Engineer: The target is a methyltransferase FkbM domain-containing protein from Hyphomicrobiales, paired with a 63-residue minibinder.

Target sequence: MRLPIGLLRSLIIYYCQPWRRIALKRLYAEFLEDDALVFDIGAHVGNHTRTFLALGCRVVALEPQPDFADFLEKTLRGPRVFLVREAAGARVGQTELRISSRHPTVSTISESWIDAVKWSPGFRHVRWDEVVSVPMTTLDALISVHGCPKFCKIDVEGAEADILNGLSHPIDILSFEYIPAAIEVAEACLERIRQLGSYRFNRIVGEQQRFKHAEWLEADAMLRILRGMDESERSGNLYARLNR

Starting binder: QEDFLKFFAEAADDGGDEEVMKIIAIAFMEDSHKNHGSGSDDELRKLLEEALKEFRRARRRRR

Computed backbone of the complex, before any changes:
């Protein structure tokens, strides 16, 4: 069977640079140990899921995009991975996924996120040209089935705050993307996380796989940084670690 | 074309995921064979050429 072009492009981008996987494994080993439970929300082509598995973790991986989900189902098998072809959000139900057939990694359930980013330099060539109905679950529903994870990675385009609204338990470590063109999503995530527990925050800029701040920051300090960003700044990932 | 097959083998040896590398190699060969002279083949080729350049650069840094 021929691979869709968007899937093949994504596989080349994420799998043809093996040195980045070594650096990623080194990063995750700082806080993940053998048998730790990880939720990989927005697993895409599974490069992070494979890294967690290599560390001995148990992984629940969510990916609603059909081409990615088909690939993951074919290539990720074993007793330590559980694949879910659903979106995560604030409630259990159905939702519509906006798909870019040529750039499927930016597929999203958030129309407002599309409106926020579509004219940015990195997104002007992207077309959201398909819609598919997909089932939706919550982090609470996943926890009731699989247990509370040590780490929950949230990498969905624009739905991160809604996902956190479906969570009522503190998770030891959370991560989610920030995009300067849609920075209000990251602000909302941070505000929701501080309601769930007492957290400290750090970030990784771009694909650097090392924490930016020597000391982890309080919520207000990180919020000040996010609010000070302009749209020309690089995206990255925020990490929240629960205080003891 | 043959440079790319060598690249896939070397990337797998250097810690890449062998199963996924085989999938990429097969898909690229099928796309190249089917689309001789087409624009979509040029886009994938350019992407792989950039990956090869970055792989060689990273390998030199490790030696």
């Amino acid at each position: 069977m021929r691979l869709p072009i968007g899937l093949l492009r994504s596989l080349i981008i994420y799998y043809c640079q093996p040195w980045r996987r070594i650096a990623l494994k080194r990063l995750y080993a700082e806080f993940l140990e053998d048998d730790a439970l990880v939720f990989d929300i927005g697993a895409h082509v599974g490069n992070h899921t494979r890294t967690f598995l290599a560390l001995g973790c148990r992984v629940v991986a969510l990916e609603p995009q059909p081409d990615f989900a088909d690939f993951l189902e074919k290539t990720l098998r074993g007793p330590r991975v559980f694949l879910v072809r659903e979106a995560a959000g604030a409630r259990v139900g159905q939702t519509e996924l906006r798909i870019s057939s040529r750039h499927p990694t930016v597929s999203t359930i958030s129309e407002s996120w599309i409106d926020a980013v579509k004219w940015s330099p990195g997104f002007r060539h992207v077309r959201w040209d398909e819609v598919v109905s997909v089932p939706m679950t919550t982090l609470d529903a996943l926890i009731s089935v699989h247990g509370c994870p040590k780490f929950c990675k949230i990498d969905v385009e624009g739905a991160e705050a809604d996902i956190l609204n479906g969570l009522s338990h503190p998770i030891d470590i959370l991560s989610f993307e920030y995009i300067p063109a849609a920075i209000e999503v990251a602000e909302a995530c941070l505000e929701r996380i501080r309601q769930l527990g007492s957290y400290r925050f750090n970030r990784i800029v771009g694909e650097q796989q090392r924490f930016k701040h020597a000391e982890w920051l309080e919520a207000d300090a990180m919020l000040r940084i996010l609010r000070g960003m302009d749209e020309s700044e690089r995206s990255g990932n925020l990490y929240a670690r629960l205080n003891r | 074309q043959e440079d790319f097959l060598k690249f896939f083998a070397e990337a797998a040896d250097d810690g890449g995921d062998e199963e996924v590398m085989k999938i990429i190699a097969i898909a690229f060969m099928e796309d190249s064979h089917k689309n001789h002279g087409s624009g979509s083949d040029d886009e994938l080729r350019k992407l792989l050429e950039e990956a090869l350049k970055e792989f060689r650069r990273a390998r030199r840094r490790r030696r």

What is the site like?

Analyst: It lies mostly on the target's helical N-terminal region, where I5, L8, I12, Y15, C16, P18 and W19 form a largely nonpolar surface, accompanied by arginines R9, R21, R50 and R102. Every structure and effect on binding here is computed, not measured. Each step mutates the template, meaning the best design so far.

Engineer: What happens with V20I in the binder's second helix and A58R in its third?

Analyst: The pair is predicted to bind better and becomes the template. Isoleucine keeps valine's packing against target Y15 and F71 and also reaches R50. Arginine, like alanine before it, rests on target W19, but offers a longer chain and a charge that suits an aromatic ring. Either mutation could be responsible.

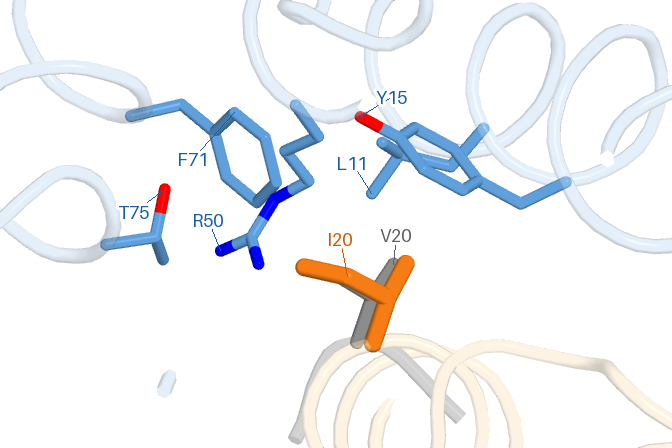
V20I with target L11, Y15, R50, F71 and T75, showing the old side chain in gray, the new in orange and target residues in blue. Only one of the repeated predictions is pictured each time, with dashes for its possible hydrogen bonds; some don't hold up in repeat predictions, and the text doesn't count them.

Engineer: How about A11Y and D14M, both in the first helix?

Analyst: The modelled interface deteriorates sharply. In the template, binder A11 sits against target P18, while D14 only grazes target P18 and I22. The variant cannot be placed reliably. Tyrosine may be too bulky there, but its effect is inseparable from the methionine's.

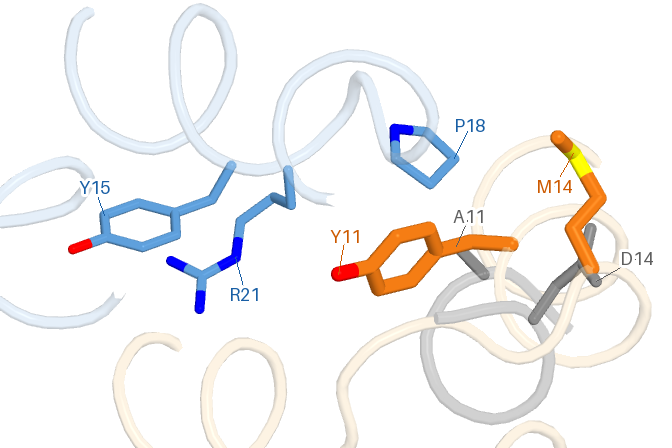
A11Y and D14M with target Y15, P18 and R21.

Engineer: And E19K with A27D, in the second helix?

Analyst: That is expected to be a far weaker binder, with no dependable pose. Binder E19 forms a salt bridge with target R50, which lysine would tend to repel. Binder A27 nestles against target L3 and L8, where aspartate would put a charge among hydrocarbons. Both are plausible liabilities.

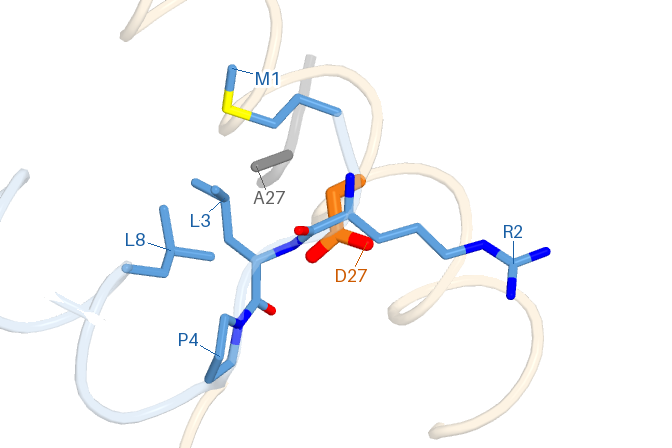
A27D, laid onto the template's pose, with target M1, R2, L3, P4 and L8.

Engineer: What does F7W do alone, in the first helix?

Analyst: It is predicted to bind much worse. The phenylalanine packs against target C16, whereas the tryptophan variant has no convincing position on the target. Being aromatic is evidently not enough, and the larger ring may not fit.

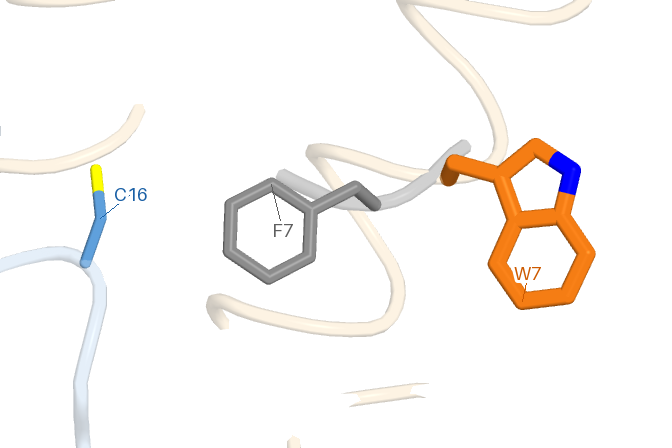
F7W beside target C16.

Engineer: Next is D17E, in the loop after the first helix, with E30H in the second helix.

Analyst: The modelled interface deteriorates, and the binder shifts. Its D17 bridges both R21 and R50 of the target; glutamate keeps only the R21 bridge and leans on P18. Histidine gives up E30's faint touch on target M1. The first helix also trades contacts with target C16 and P18 for L3, L11 and F71. The shorter acid may fit the arginine pair better, though this step does not isolate it.

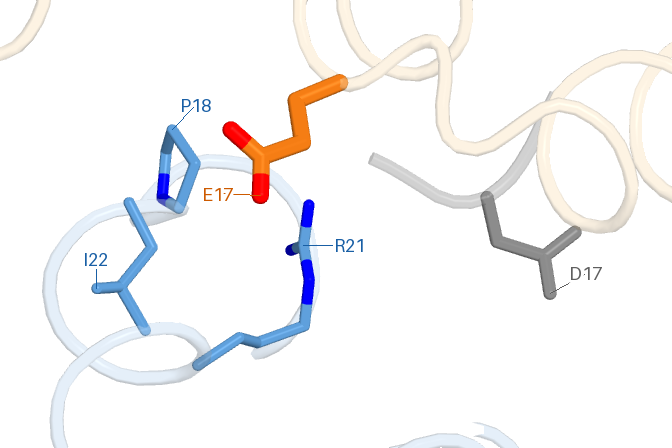
D17E, with the old binder laid onto the new pose, near target P18, R21 and I22.

Engineer: What about D17Q, I20M, L48Q and R58N together?

Analyst: Predicted binding is far worse, and no trustworthy pose emerges. D17Q removes the charge that pairs with target R21 and R50, and I20M reshapes the side chain against target Y15, R50 and F71. In the third helix, polar amides replace the leucine on target I12 and the arginine on target W19. Any of these could contribute.

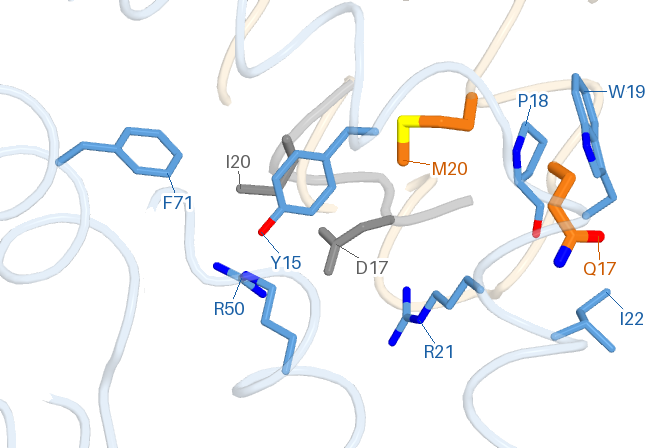
I20M and D17Q, laid onto the template's pose, with target Y15, P18, W19, R21, I22, R50 and F71.

Engineer: How does D31E fare in the second helix?

Analyst: It is expected to be a stronger binder, so it is carried forward. Aspartate only brushes target I5 and L8, while glutamate packs against I5, although binder S40 loses its contact there. The extra methylene probably reaches the nonpolar surface while leaving the charge exposed to water.

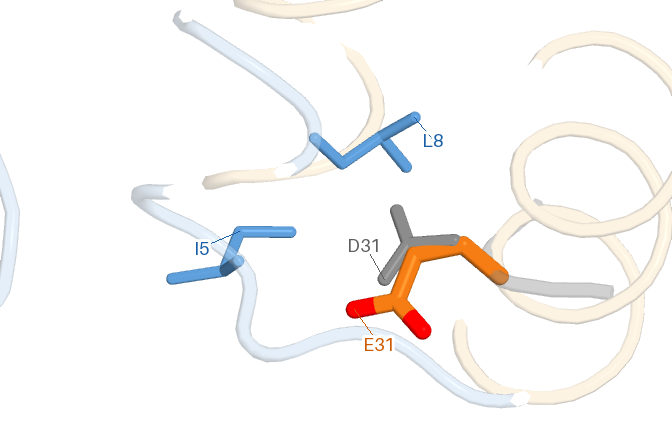
D31E with target I5 and L8.

Engineer: Now G16Y, D17E and E19D, in and beside the loop, plus L44I in the third helix?

Analyst: This combination is predicted to bind worse. Where glycine hardly meets the target, tyrosine packs against Y15, P18 and R21 and hydrogen-bonds to the Y15 backbone. Binder E17 keeps both salt bridges, D19 keeps target R50 but loses R77, and I44 has the same partners as leucine. Elsewhere, binder A11 leaves target P18 and binder M21 swaps target C16 for Y15. These mixed changes do not clearly explain the result.

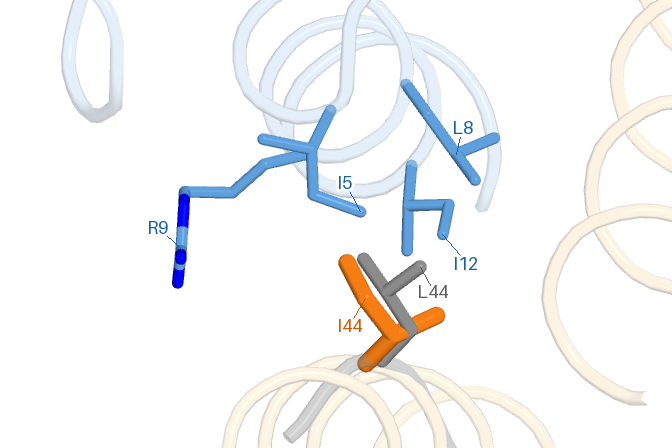
L44I with target I5, L8, R9 and I12.

Engineer: What comes of E30W in the second helix with E43R in the third?

Analyst: A much weaker binder is expected, with its placement unresolved. Binder E30 only skims target M1 and R2, but E43 forms salt bridges with target R9 and R102. Setting another arginine against those two is the likelier problem, though tryptophan may share the blame.

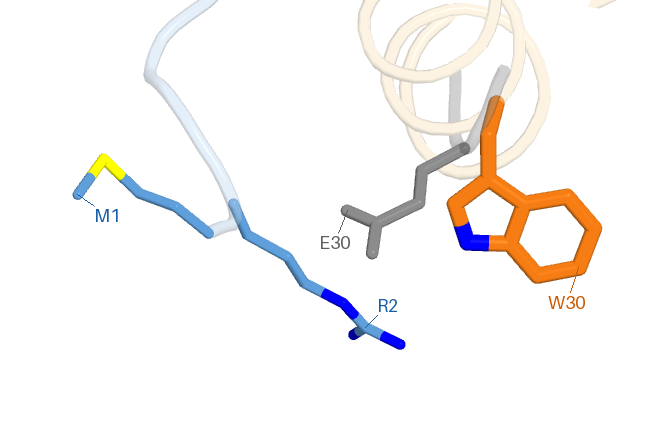
E30W, laid onto the template's pose, with target M1 and R2.

Engineer: And A11M, G16H, S40E and A51F, spread over the first helix, loop and third helix?

Analyst: The modelled interface improves, and all four enter the template. Binder A51 meets only target C16, whereas phenylalanine covers I12, I13, C16 and Q17, a mostly nonpolar patch suited to a ring. Methionine keeps alanine's contact with target P18 and adds C16. Glutamate replaces an unengaged serine and forms a salt bridge with target R102. Histidine, like glycine, makes only glancing contact, and binder E19 loses its bridge to target R50. Broader packing and the new charge pair may both help, but no single mutation can take credit.

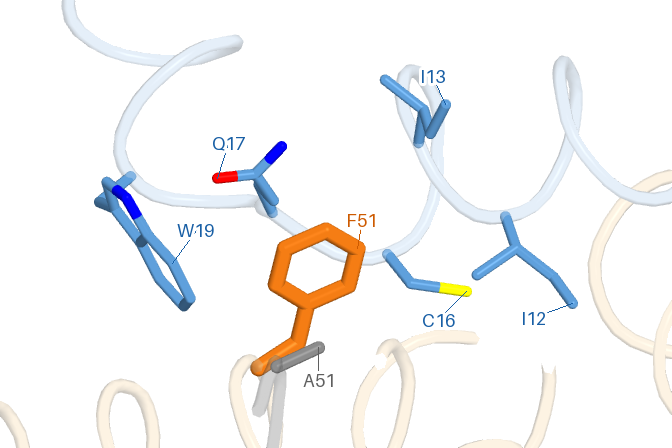
A51F with target I12, I13, C16, Q17 and W19.

Engineer: What does L44Q do by itself?

Analyst: It is predicted to bind far worse. Leucine lies against target L8, R9 and I12, and with glutamine the binder has no reliable pose. The two side chains are similar in size, so the likely cost is burying a polar amide against nonpolar groups.

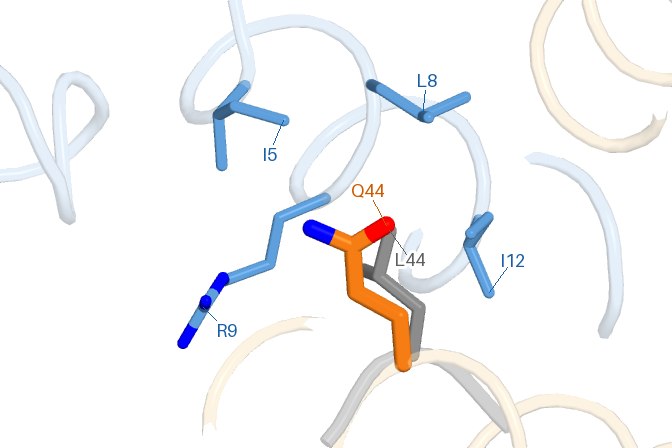
L44Q with target I5, L8, R9 and I12.

Engineer: How about E19D with K46R and R62A, the latter two in the third helix?

Analyst: This design is expected to be a stronger binder and becomes the template. The shorter acid switches its salt bridge from target R77 to R50. Binder positions 46 and 62 have no lasting target contact before or after. The switch may help, but E19D also appears in an earlier unfavorable combination, and indirect effects of the other two remain possible.

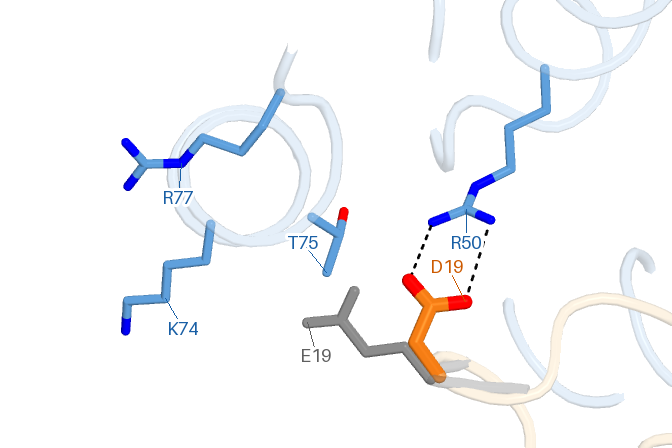
E19D with target R50, K74, T75 and R77.

Engineer: What about E30R alone?

Analyst: Predicted binding is essentially unchanged, so the template stays. Glutamate lightly touches target M1 and R2; arginine hydrogen-bonds to the M1 backbone, and binder I23 also picks up M1. Contacts with a probably mobile chain end may be worth little.

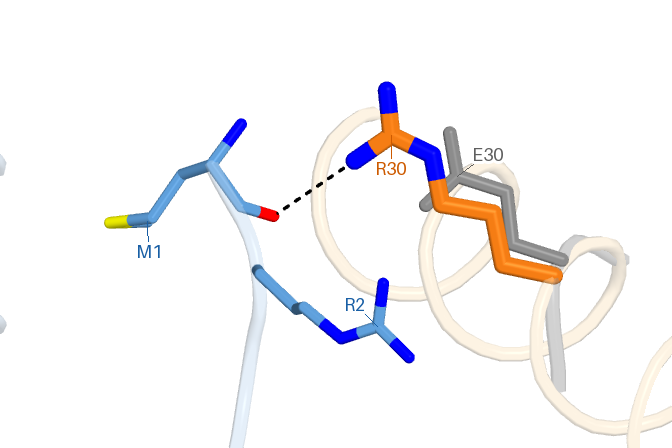
E30R with target M1 and R2.

Engineer: And L48F, in the third helix?

Analyst: The modelled interface deteriorates greatly. Leucine packs against target I12 and C16, but phenylalanine holds no steady contact with the target. Binder I24 and F28 gain contacts with those residues without making up the loss. The rigid ring presumably cannot occupy the space that suits leucine.

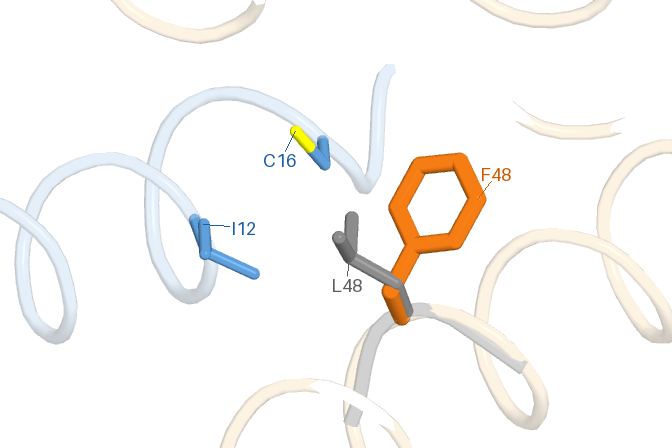
L48F with target I12 and C16.

Engineer: How does R58L compare with the template?

Analyst: It is predicted to bind worse. Both side chains lie on target W19, so the contacts alone do not explain it. Arginine may offer a cation–π interaction with the indole ring that leucine cannot, but that is an inference.

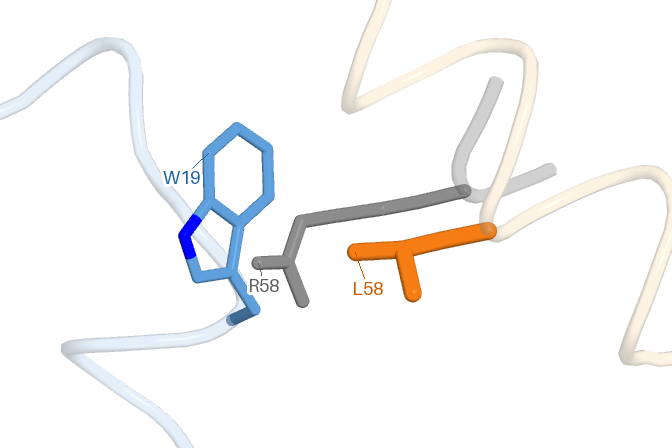
R58L beside target W19.

Engineer: What happens with D13A in the first helix and L44V in the third?

Analyst: The pair is expected to give a far weaker binder, whose position is uncertain. Binder D13 has no stable target contact, while L44 sits against target L8, R9 and I12. Valine is shorter and less favorable in a helix, making it the likelier cause, though D13A cannot be excluded.

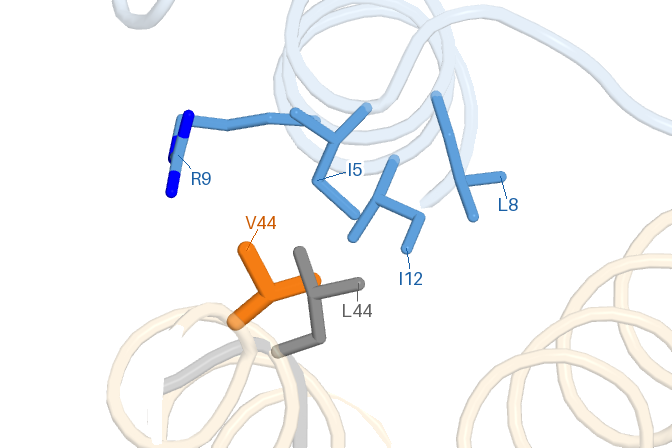
L44V, laid onto the template's pose, with target I5, L8, R9 and I12.

Engineer: Which design is best overall?

Analyst: The one carrying A11M, G16H, E19D, V20I, D31E, S40E, K46R, A51F, A58R and R62A. It is predicted to bind far better than the start, and its interface is modelled with confidence.

Final binder: QEDFLKFFAEMADDGHDEDIMKIIAIAFMEESHKNHGSGEDDELRRLLEEFLKEFRRRRRRAR

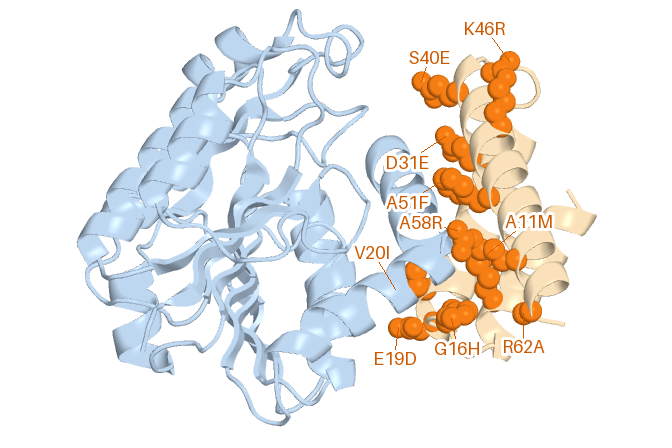
The whole final complex, with the target in pale blue, the binder in pale orange and side chains that differ from the start as orange spheres.

Engineer: So what does this target want from a binder?

Analyst: The predictions favor a closely fitted nonpolar core bordered by acids. Binder L44, L48 and F51 cover the target helix around L8, I12 and C16. Binder F7, F8 and M11 also gather on target C16, I20 meets target Y15 and F71, and the small A27 fits against target L3 and L8.

Around that core, the favored design pairs binder D17 with target R21 and R50, binder D19 with R50, and binder E40 and E43 with target R102, with E43 also reaching R9. Single mutations support glutamate over aspartate at binder position 31, beside target I5, and arginine over leucine at 58, on target W19.

The clearest things to avoid are bulkier side chains at binder positions 7 and 48 and a polar one at 44. Reversing the charge at 19 or 43, adding charge at 27, lengthening the acid at 17 and shortening 44 also look unfavorable, though only combined mutations speak to those. Extra contacts alone do not guarantee better predicted binding; shape and charge appear to matter at each position.